Researcher: The surface this binder covers is a patch of aromatic side chains edged with glutamates, on an aminoglycoside phosphotransferase domain-containing protein from Planctomycetaceae.

The target sequence is: MSPFADIACEVFKFLETEYGFSVEKCTESNGSSHVLYKNTDNGVAVKITYEFSSAFVFIFVYRLVHGELRENSQPISDDSEIFCIDFNDVIPANHKMKPAYECQEDSLFFDEQNGLRNYVSEFSARLKRFGGPVLRGDFTEFAQAEKIIRQRARKLRE

The starting design, a helical minibinder of 93 residues, is: MKTLEELKKEFVEKVKKNKEKDPNAKEIVLKFIDEYIEALKDGDFLELQEEFESLSSQEKKVINKMFRIVNKFKDEYSLEELKEMLKEAVEEV

Folding the sequences together gives this model.
């Protein structure tokens, strides 16, 4: 029973009610929790991941291939097809989400009862505000994210 | 951008402040330094995550400062160097 999964299902409910996604599965692994939303009609999936070790919530957006989720190749090369992006890569710089350890002391992350909910809600708000096109199946923004992903892959080889 | 010394100073100041209200504040921090570094080495975070979630707000704030130092400098220092550096800083409290 992951508190994260419960929180995510509440604060990301708009994916179901406004965009027609369904929760495909919830998974737990050592220190990470995942909730996968899928919308076959729009050809898109959204995976919300809480990773304790990095103190971060990831919003991964997948372009489905024939209704199926595909992971990016490892390693990423200049010729690799990109199926999955990090949503944080396509939102404006002044709205980038940060790890929980970057929170200032006055952050609602430190609320005794609702801290994790408050933190996860910031990610939901960013997806709601900036995610409309991709959630409806418009993958134009993938081109920008693909450049960033390939740049990171090149830097890792240096 | 804050330097390692600036972040350490903020961390130590928070430990001192917490100790004014909780005599166990130093012990809790020292425990988490050891456990976090060990979890990073072996990839096993489940118990640590449960312990962190049970912390009070003030305990989470000081432990979060330790997490920040480790995450920002783990490419520059070894995990053992970071562990000893953090423990030395806290032992003066």
């Amino acid at each position: 029973m992951s508190p994260f999964a419960d929180i995510a299902c509440e604060v990301f409910k708009f994916l179901e009610t406004e965009y027609g996604f369904s929760v495909e599965k919830c998974t737990e692994s050592n220190g990470s929790s995942h909730v996968l939303y899928k919308n076959t009609d729009n050809g898109v999936a959204v995976k919300i991941t809480y990773e304790f070790s990095s103190a971060f919530v990831f919003i991964f957006v997948y372009r489905l291939v024939h209704g199926e989720l595909r992971e990016n190749s490892q390693p990423i090369s200049d010729d690799s097809e990109i199926f999955c992006i990090d949503f944080n890569d396509v939102i404006p710089a002044n709205h980038k989400m940060k790890p929980a350890y970057e929170c200032q002391e006055d952050s609602l992350f430190f609320d005794e009862q609702n801290g994790l909910r408050n933190y996860v809600s910031e990610f939901s708000a960013r997806l709601k505000r900036f995610g409309g096109p991709v959630l409806r199946g418009d993958f134009t923004e993938f081109a920008q994210a693909e450049k960033i992903i390939r740049q990171r892959a090149r830097k890792l080889r240096e | 951008m804050k330097t390692l010394e600036e972040l350490k100073k903020e961390f130590v100041e928070k430990v001192k402040k917490n100790k004014e209200k909780d005599p166990n504040a130093k012990e809790i921090v020292l425990k988490f330094i050891d456990e976090y570094i060990e979890a990073l080495k072996d990839g096993d975070f489940l118990e640590l995550q449960e312990e962190f979630e049970s912390l009070s707000s003030q305990e989470k704030k000081v432990i979060n400062k330790m997490f920040r130092i480790v995450n920002k400098f783990k490419d520059e220092y070894s995990l053992e160097e970071l562990k000893e550096m953090l423990k030395e800083a806290v032992e003066e409290v």

How do they meet?

Modeller: The binder's third helix lies against target F52 and the loop at target N30. Its fourth helix runs across target Y101 and F110, with basic side chains facing target E102 and E105. All structures and effects on binding here are computed estimates, not measurements.

Researcher: Binder D44, in a loop, only grazes target N30, while binder F52, in the third helix, rests against the target's own F52. After D44->P/F52->E, is binding predicted to be more or less avid?

Modeller: Far less avid, it seems, and the variant has no reliable pose. Burying a carboxylate against an aromatic ring is probably costly, but proline could also distort the loop, so neither substitution can be blamed alone.

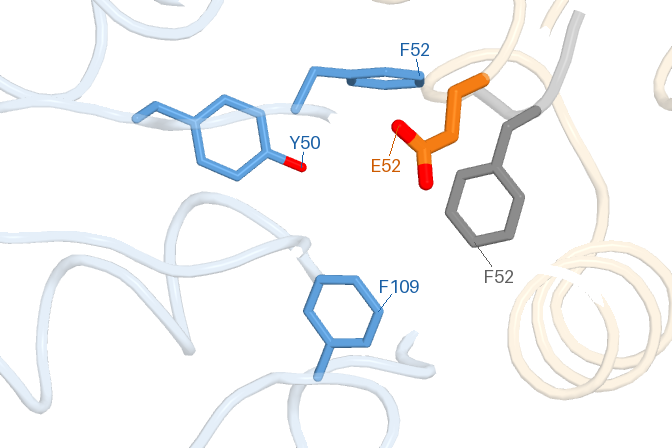
Binder F52->E is shown near target Y50, F52 and F109, with the old side chain gray, the new one orange and target residues blue. In every panel, a dashed line is a polar contact in that particular model; the text counts only contacts that most of the models share.

Researcher: Binder N64, in the fourth helix, hydrogen-bonds to the backbone of target A100 and touches target Y101 and F110. Is the predicted effect of N64->W enhancing, neutral or detrimental?

Modeller: Detrimental. Tryptophan reaches target F52, A55, Y101, F109 and F110, but the hydrogen bond goes, and binder K60 loses touch with target F110. The large ring may push the helix out of place.

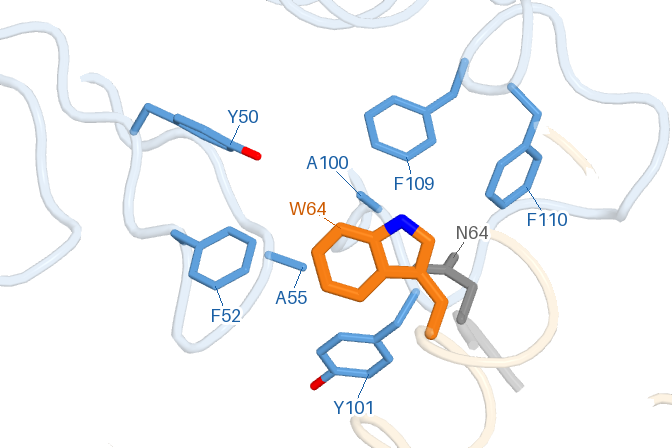
Binder N64->W is shown among target F52, A55, Y101, F109 and F110.

Researcher: Binder S56, in the loop before that helix, brushes target E112. Binder K61 lies against target E105 and F110 and hydrogen-bonds to the E105 backbone. Verdict on S56->R/K61->H?

Modeller: Strongly detrimental in the prediction, with no trustworthy pose. Histidine may lack lysine's reach, or arginine may crowd the loop; the pair doesn't tell us which.

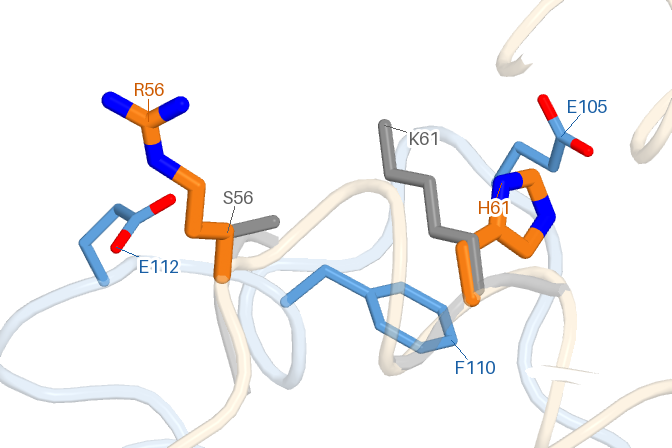
Binder S56->R/K61->H is overlaid on the earlier design's pose, beside target E105, F110 and E112.

Researcher: Binder N71, further along the fourth helix, touches target Y101. Does N71->L leave affinity intact?

Modeller: Yes, predicted affinity is intact. Leucine keeps that contact and adds target S54. Hydrophobicity apparently earns little here, and the starting design stays the best so far.

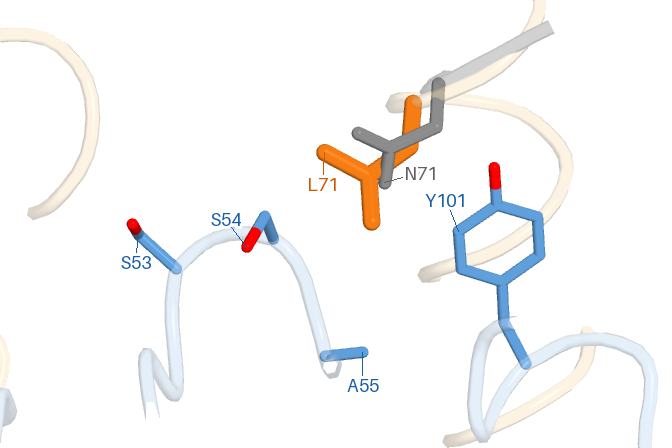
Binder N71->L is shown beside target S54 and Y101.

Researcher: Binder Q49, in the third helix, leans on target F52. Does Q49->W give better affinity than the best design so far?

Modeller: No, about equal predicted affinity, so it isn't kept. Tryptophan touches target Y50 as well as F52, but perhaps stays too exposed for its extra surface to pay off.

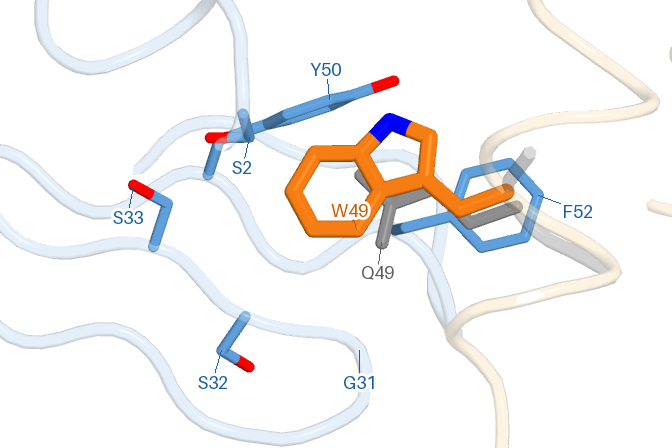
Binder Q49->W is shown near target Y50 and F52.

Researcher: Binder K65, in the fourth helix, forms a salt bridge with target E105. Is the K65->N variant affinity-enhancing, affinity-reducing or neutral?

Modeller: Affinity-reducing, by the prediction, and its placement on the target is uncertain. Asparagine is short and uncharged, so losing the salt bridge is a plausible cause.

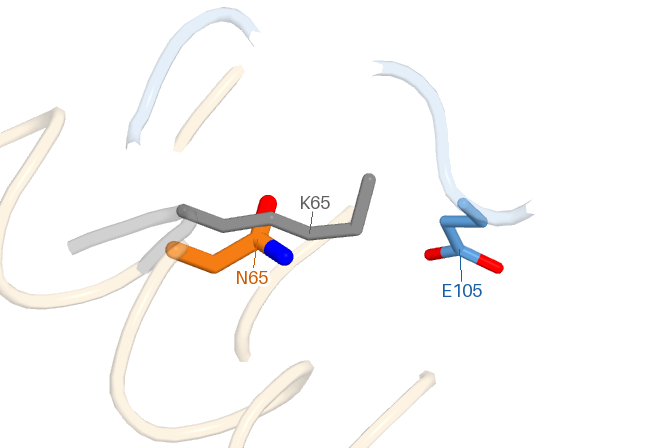
Binder K65->N is shown with target E105.

Researcher: Binder K72, late in the same helix, forms a salt bridge with target E102. After K72->H, is modelled binding more or less avid?

Modeller: More avid, it seems, making this the best design so far. Histidine hydrogen-bonds to target E102 instead, while the backbones of binder G43 and F45 lose their hydrogen bonds to target N30. A less flexible side chain may be cheaper to hold in place, but the contacts don't clearly explain the gain.

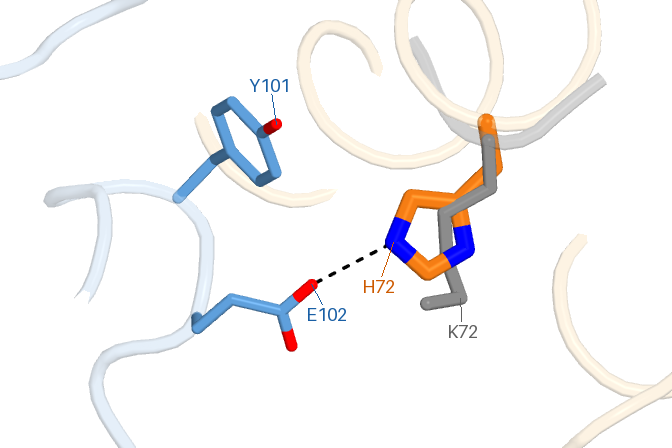
Binder K72->H is shown beside target Y101 and E102.

Researcher: We now build on binder H72. Binder K61 still contacts target E105 and F110, and binder R68 lies against target Y101 and salt-bridges to target E102. How would you classify the effect of K61->R/R68->Q?

Modeller: Detrimental to predicted affinity. Binder R61 keeps lysine's contacts and adds a salt bridge to target E105, but binder K65 loses its own, and binder S57 no longer nestles against target E112. Binder Q68 stays on target Y101, with only a hydrogen bond to E102. One salt bridge thus seems merely relocated and another given up, though the substitutions can't be judged separately.

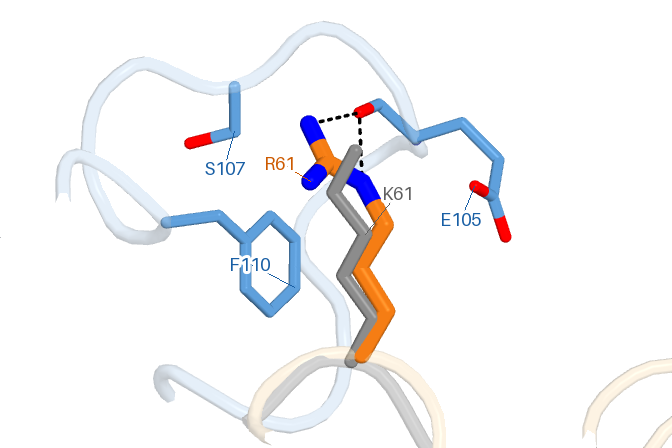
Binder K61->R is shown near target E105, S107 and F110.

Researcher: Binder E53, in the third helix, makes only glancing contact with target Y50. Verdict on E53->Y?

Modeller: Beneficial in the prediction, and it joins H72 in the best design so far. Tyrosine hydrogen-bonds to target Y50 and settles against target F52 and L116, although binder K14 loses its salt bridge to target E105. The ring probably covers nonpolar surface that glutamate couldn't use, while the hydroxyl finds a polar partner.

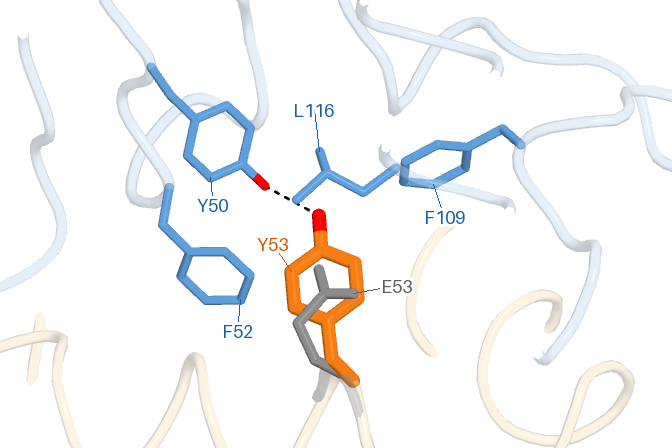
Binder E53->Y is shown among target Y50, F52, F109 and L116.

Researcher: In that design, binder N64 still hydrogen-bonds to the target A100 backbone, beside target Y101 and F110. Does N64->L leave affinity intact?

Modeller: No, predicted affinity drops. Leucine touches target A100, Y101, F109 and F110. Binder R68 also settles against target E102, and binder N71 hydrogen-bonds to the target S53 backbone. Even so, the branched side chain may fit too poorly to repay the hydrogen bond it removes.

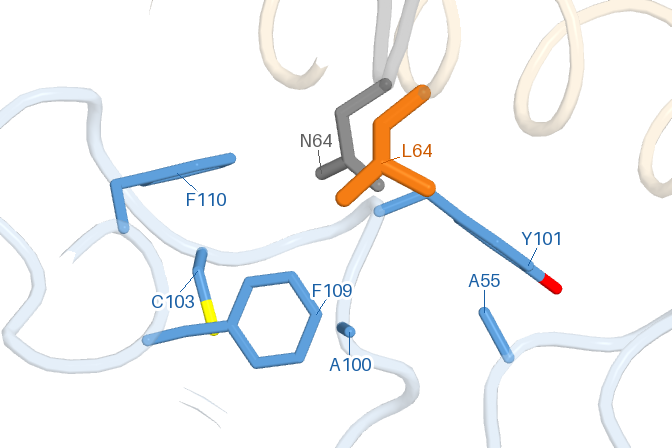
Binder N64->L is shown among target A100, Y101, F109 and F110.

Researcher: Replacing that same asparagine, does N64->F give better affinity than the best design so far?

Modeller: No, poorer predicted affinity. The ring contacts target A55, A100, Y101, F109 and F110, without the hydrogen bond. Some contacts appear elsewhere, including the binder K14 salt bridge, but binder F52 leaves target F109 and binder Y53 leaves target F52. A rigid ring here seems to disturb the neighbouring helix.

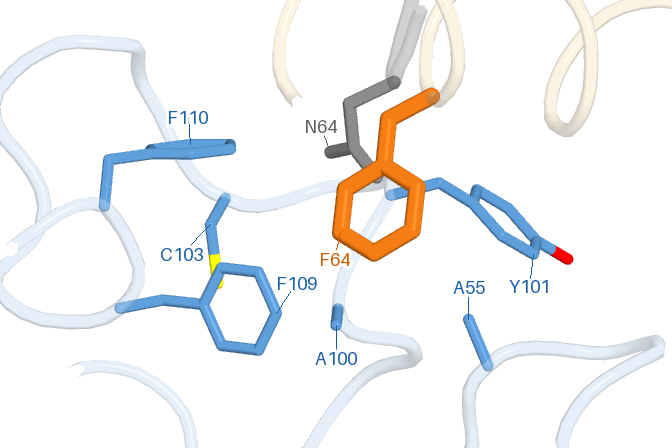
Binder N64->F is shown among target A55, A100, Y101, F109 and F110.

Researcher: In the third helix, binder L46 now just skims target N30 and G31, and binder Q49 touches target F52. Is the L46->M/Q49->Y variant affinity-enhancing, affinity-reducing or neutral?

Modeller: Neutral, as modelled, so neither substitution is kept. Methionine reaches target E28. Tyrosine lies on target F52, but binder F52 and F67 lose contact with that ring, so the variant may simply exchange one contact for others.

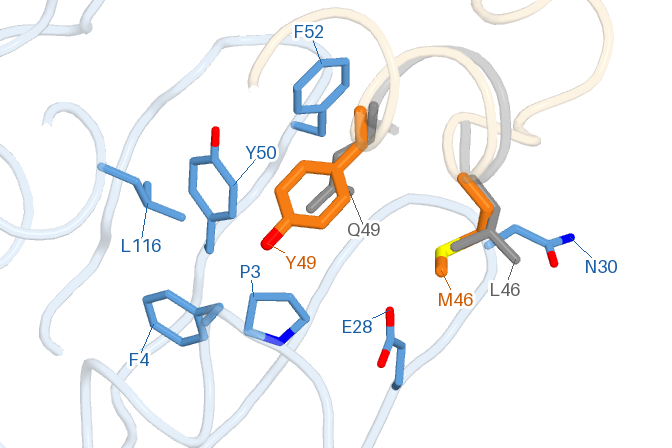
Binder L46->M/Q49->Y is shown near target E28, N30, Y50 and F52.

Researcher: Binder H72 hydrogen-bonds to target E102. After H72->D, is binding expected to be more or less avid?

Modeller: Less avid, it seems. Aspartate loses that bond and hardly reaches target Y101. Lysine and histidine can both donate a hydrogen bond to glutamate, whereas aspartate normally cannot and probably repels it.

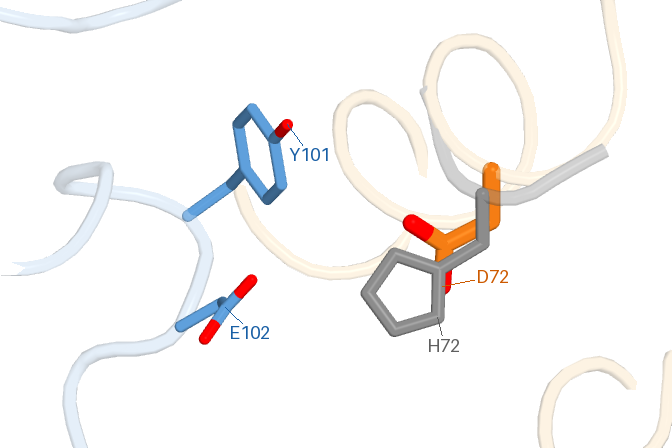
Binder H72->D is shown near target Y101 and E102.

Researcher: Binder K65 still has its salt bridge to target E105. Is the predicted effect of K65->P enhancing, neutral or detrimental?

Modeller: Detrimental. Proline makes no lasting contact with the target, and the new contacts elsewhere, including binder K14 pairing with target E105, don't compensate. Proline may strain the helix, but asparagine also fared worse here, which points to the missing lysine as a shared cause.

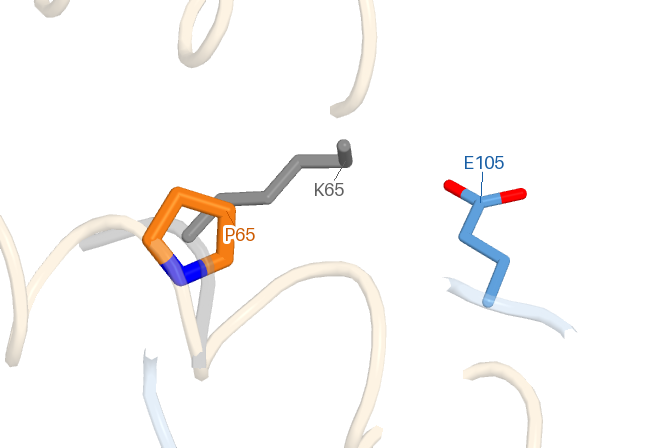
Binder K65->P is shown with target E105.

Researcher: Back to binder N64, bonded to the target A100 backbone and touching target Y101 and F110. Verdict on N64->Y?

Modeller: Detrimental in the prediction. Tyrosine contacts target A55, A100, Y101 and F110 without that hydrogen bond. Despite gains at binder K14, F45 and R68, binder F52 comes away from target F109, and binder Y53 loses both its bond to target Y50 and its contact with target F52. As with phenylalanine, the ring appears to unseat the third helix.

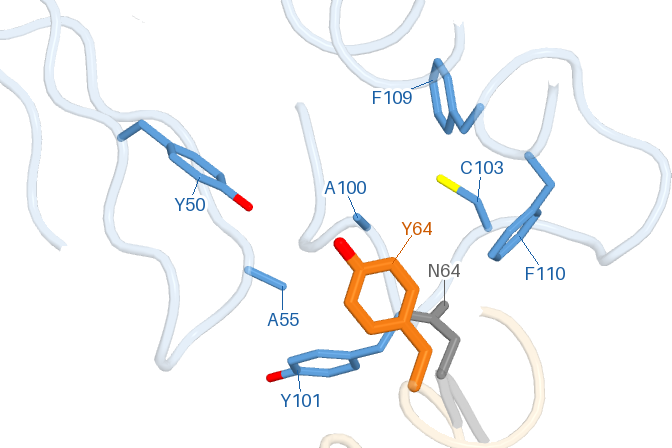
Binder N64->Y is shown among target A55, A100, Y101 and F110.

Researcher: Binder L48, in the third helix, rests on target F52, and binder N64 retains its contacts with target A100, Y101 and F110. Does L48->V/N64->M leave affinity intact?

Modeller: Predicted affinity actually increases, and both substitutions enter the best design so far. Valine still touches target F52. Methionine gives up the hydrogen bond and contacts target A55, A100, Y101, F109 and F110, with no contacts lost elsewhere. Binder K14 regains its salt bridge, binder F45 meets target N30, and binder F67 meets target A55. Flexible, unbranched methionine may fit where leucine and the rings struggle, or the smaller valine may let the helices settle. Neither appears alone, so the credit belongs to the pair.

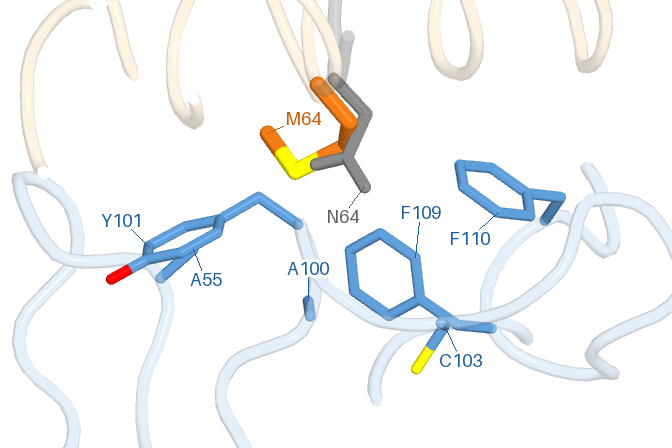
Binder N64->M is shown among target A55, A100, Y101, F109 and F110.

Researcher: Binder L46 now has no persistent contact with the target. Does L46->D give better affinity than the best design so far?

Modeller: No, about equal predicted affinity, so leucine stays. Aspartate makes no steady contact either, which suggests this side chain lies outside the working interface.

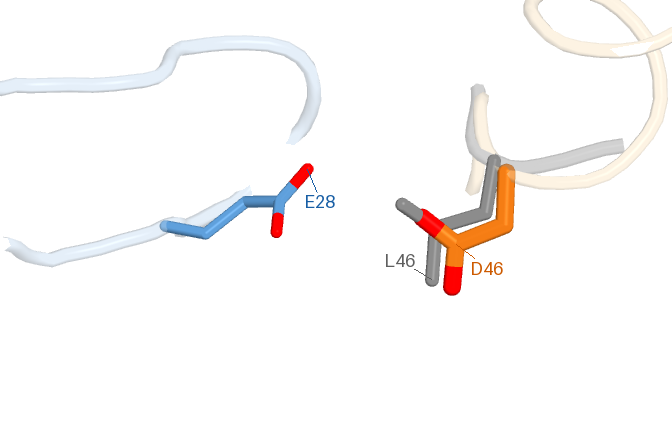
Binder L46->D is shown with target E28.

Researcher: Which design comes out best overall?

Modeller: The one carrying L48->V/E53->Y/N64->M/K72->H. Its predicted binding is far better than the starting design's, and its interface is modelled with confidence.

Its sequence is: MKTLEELKKEFVEKVKKNKEKDPNAKEIVLKFIDEYIEALKDGDFLEVQEEFYSLSSQEKKVIMKMFRIVNHFKDEYSLEELKEMLKEAVEEV

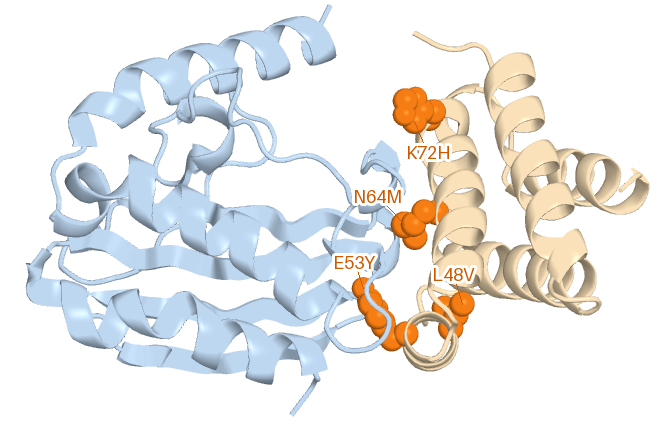
The final complex is shown with the target pale blue, the binder pale orange and the side chains that differ from the start as orange spheres.

Researcher: So what does this target want from a binder?

Modeller: The predictions favor a well-fitted nonpolar centre with polar partners for the acidic rim. Binder F45, V48, F52 and F67 surround target F52, and a tyrosine at binder 53 extends that cover to target L116 while hydrogen-bonding to target Y50. At binder 64, facing target Y101, F109 and F110, they favor methionine together with valine at 48. Leucine or an aromatic ring, substituted alone at 64, fares worse than asparagine despite touching more of the target.

Along the rim, they favor keeping binder K61 and K65 facing target E105, and binder R68 facing target E102, with the clearest evidence for K65. At binder 72, histidine does better than lysine, and aspartate is to be avoided. Binder 46, 49 and 71 tolerate the substitutions tried but gain nothing from them. Also avoid asparagine or proline at binder 65, and the combinations D44->P/F52->E, S56->R/K61->H and K61->R/R68->Q. Above all, the predictions favor side chains that add contact while leaving their neighbours seated.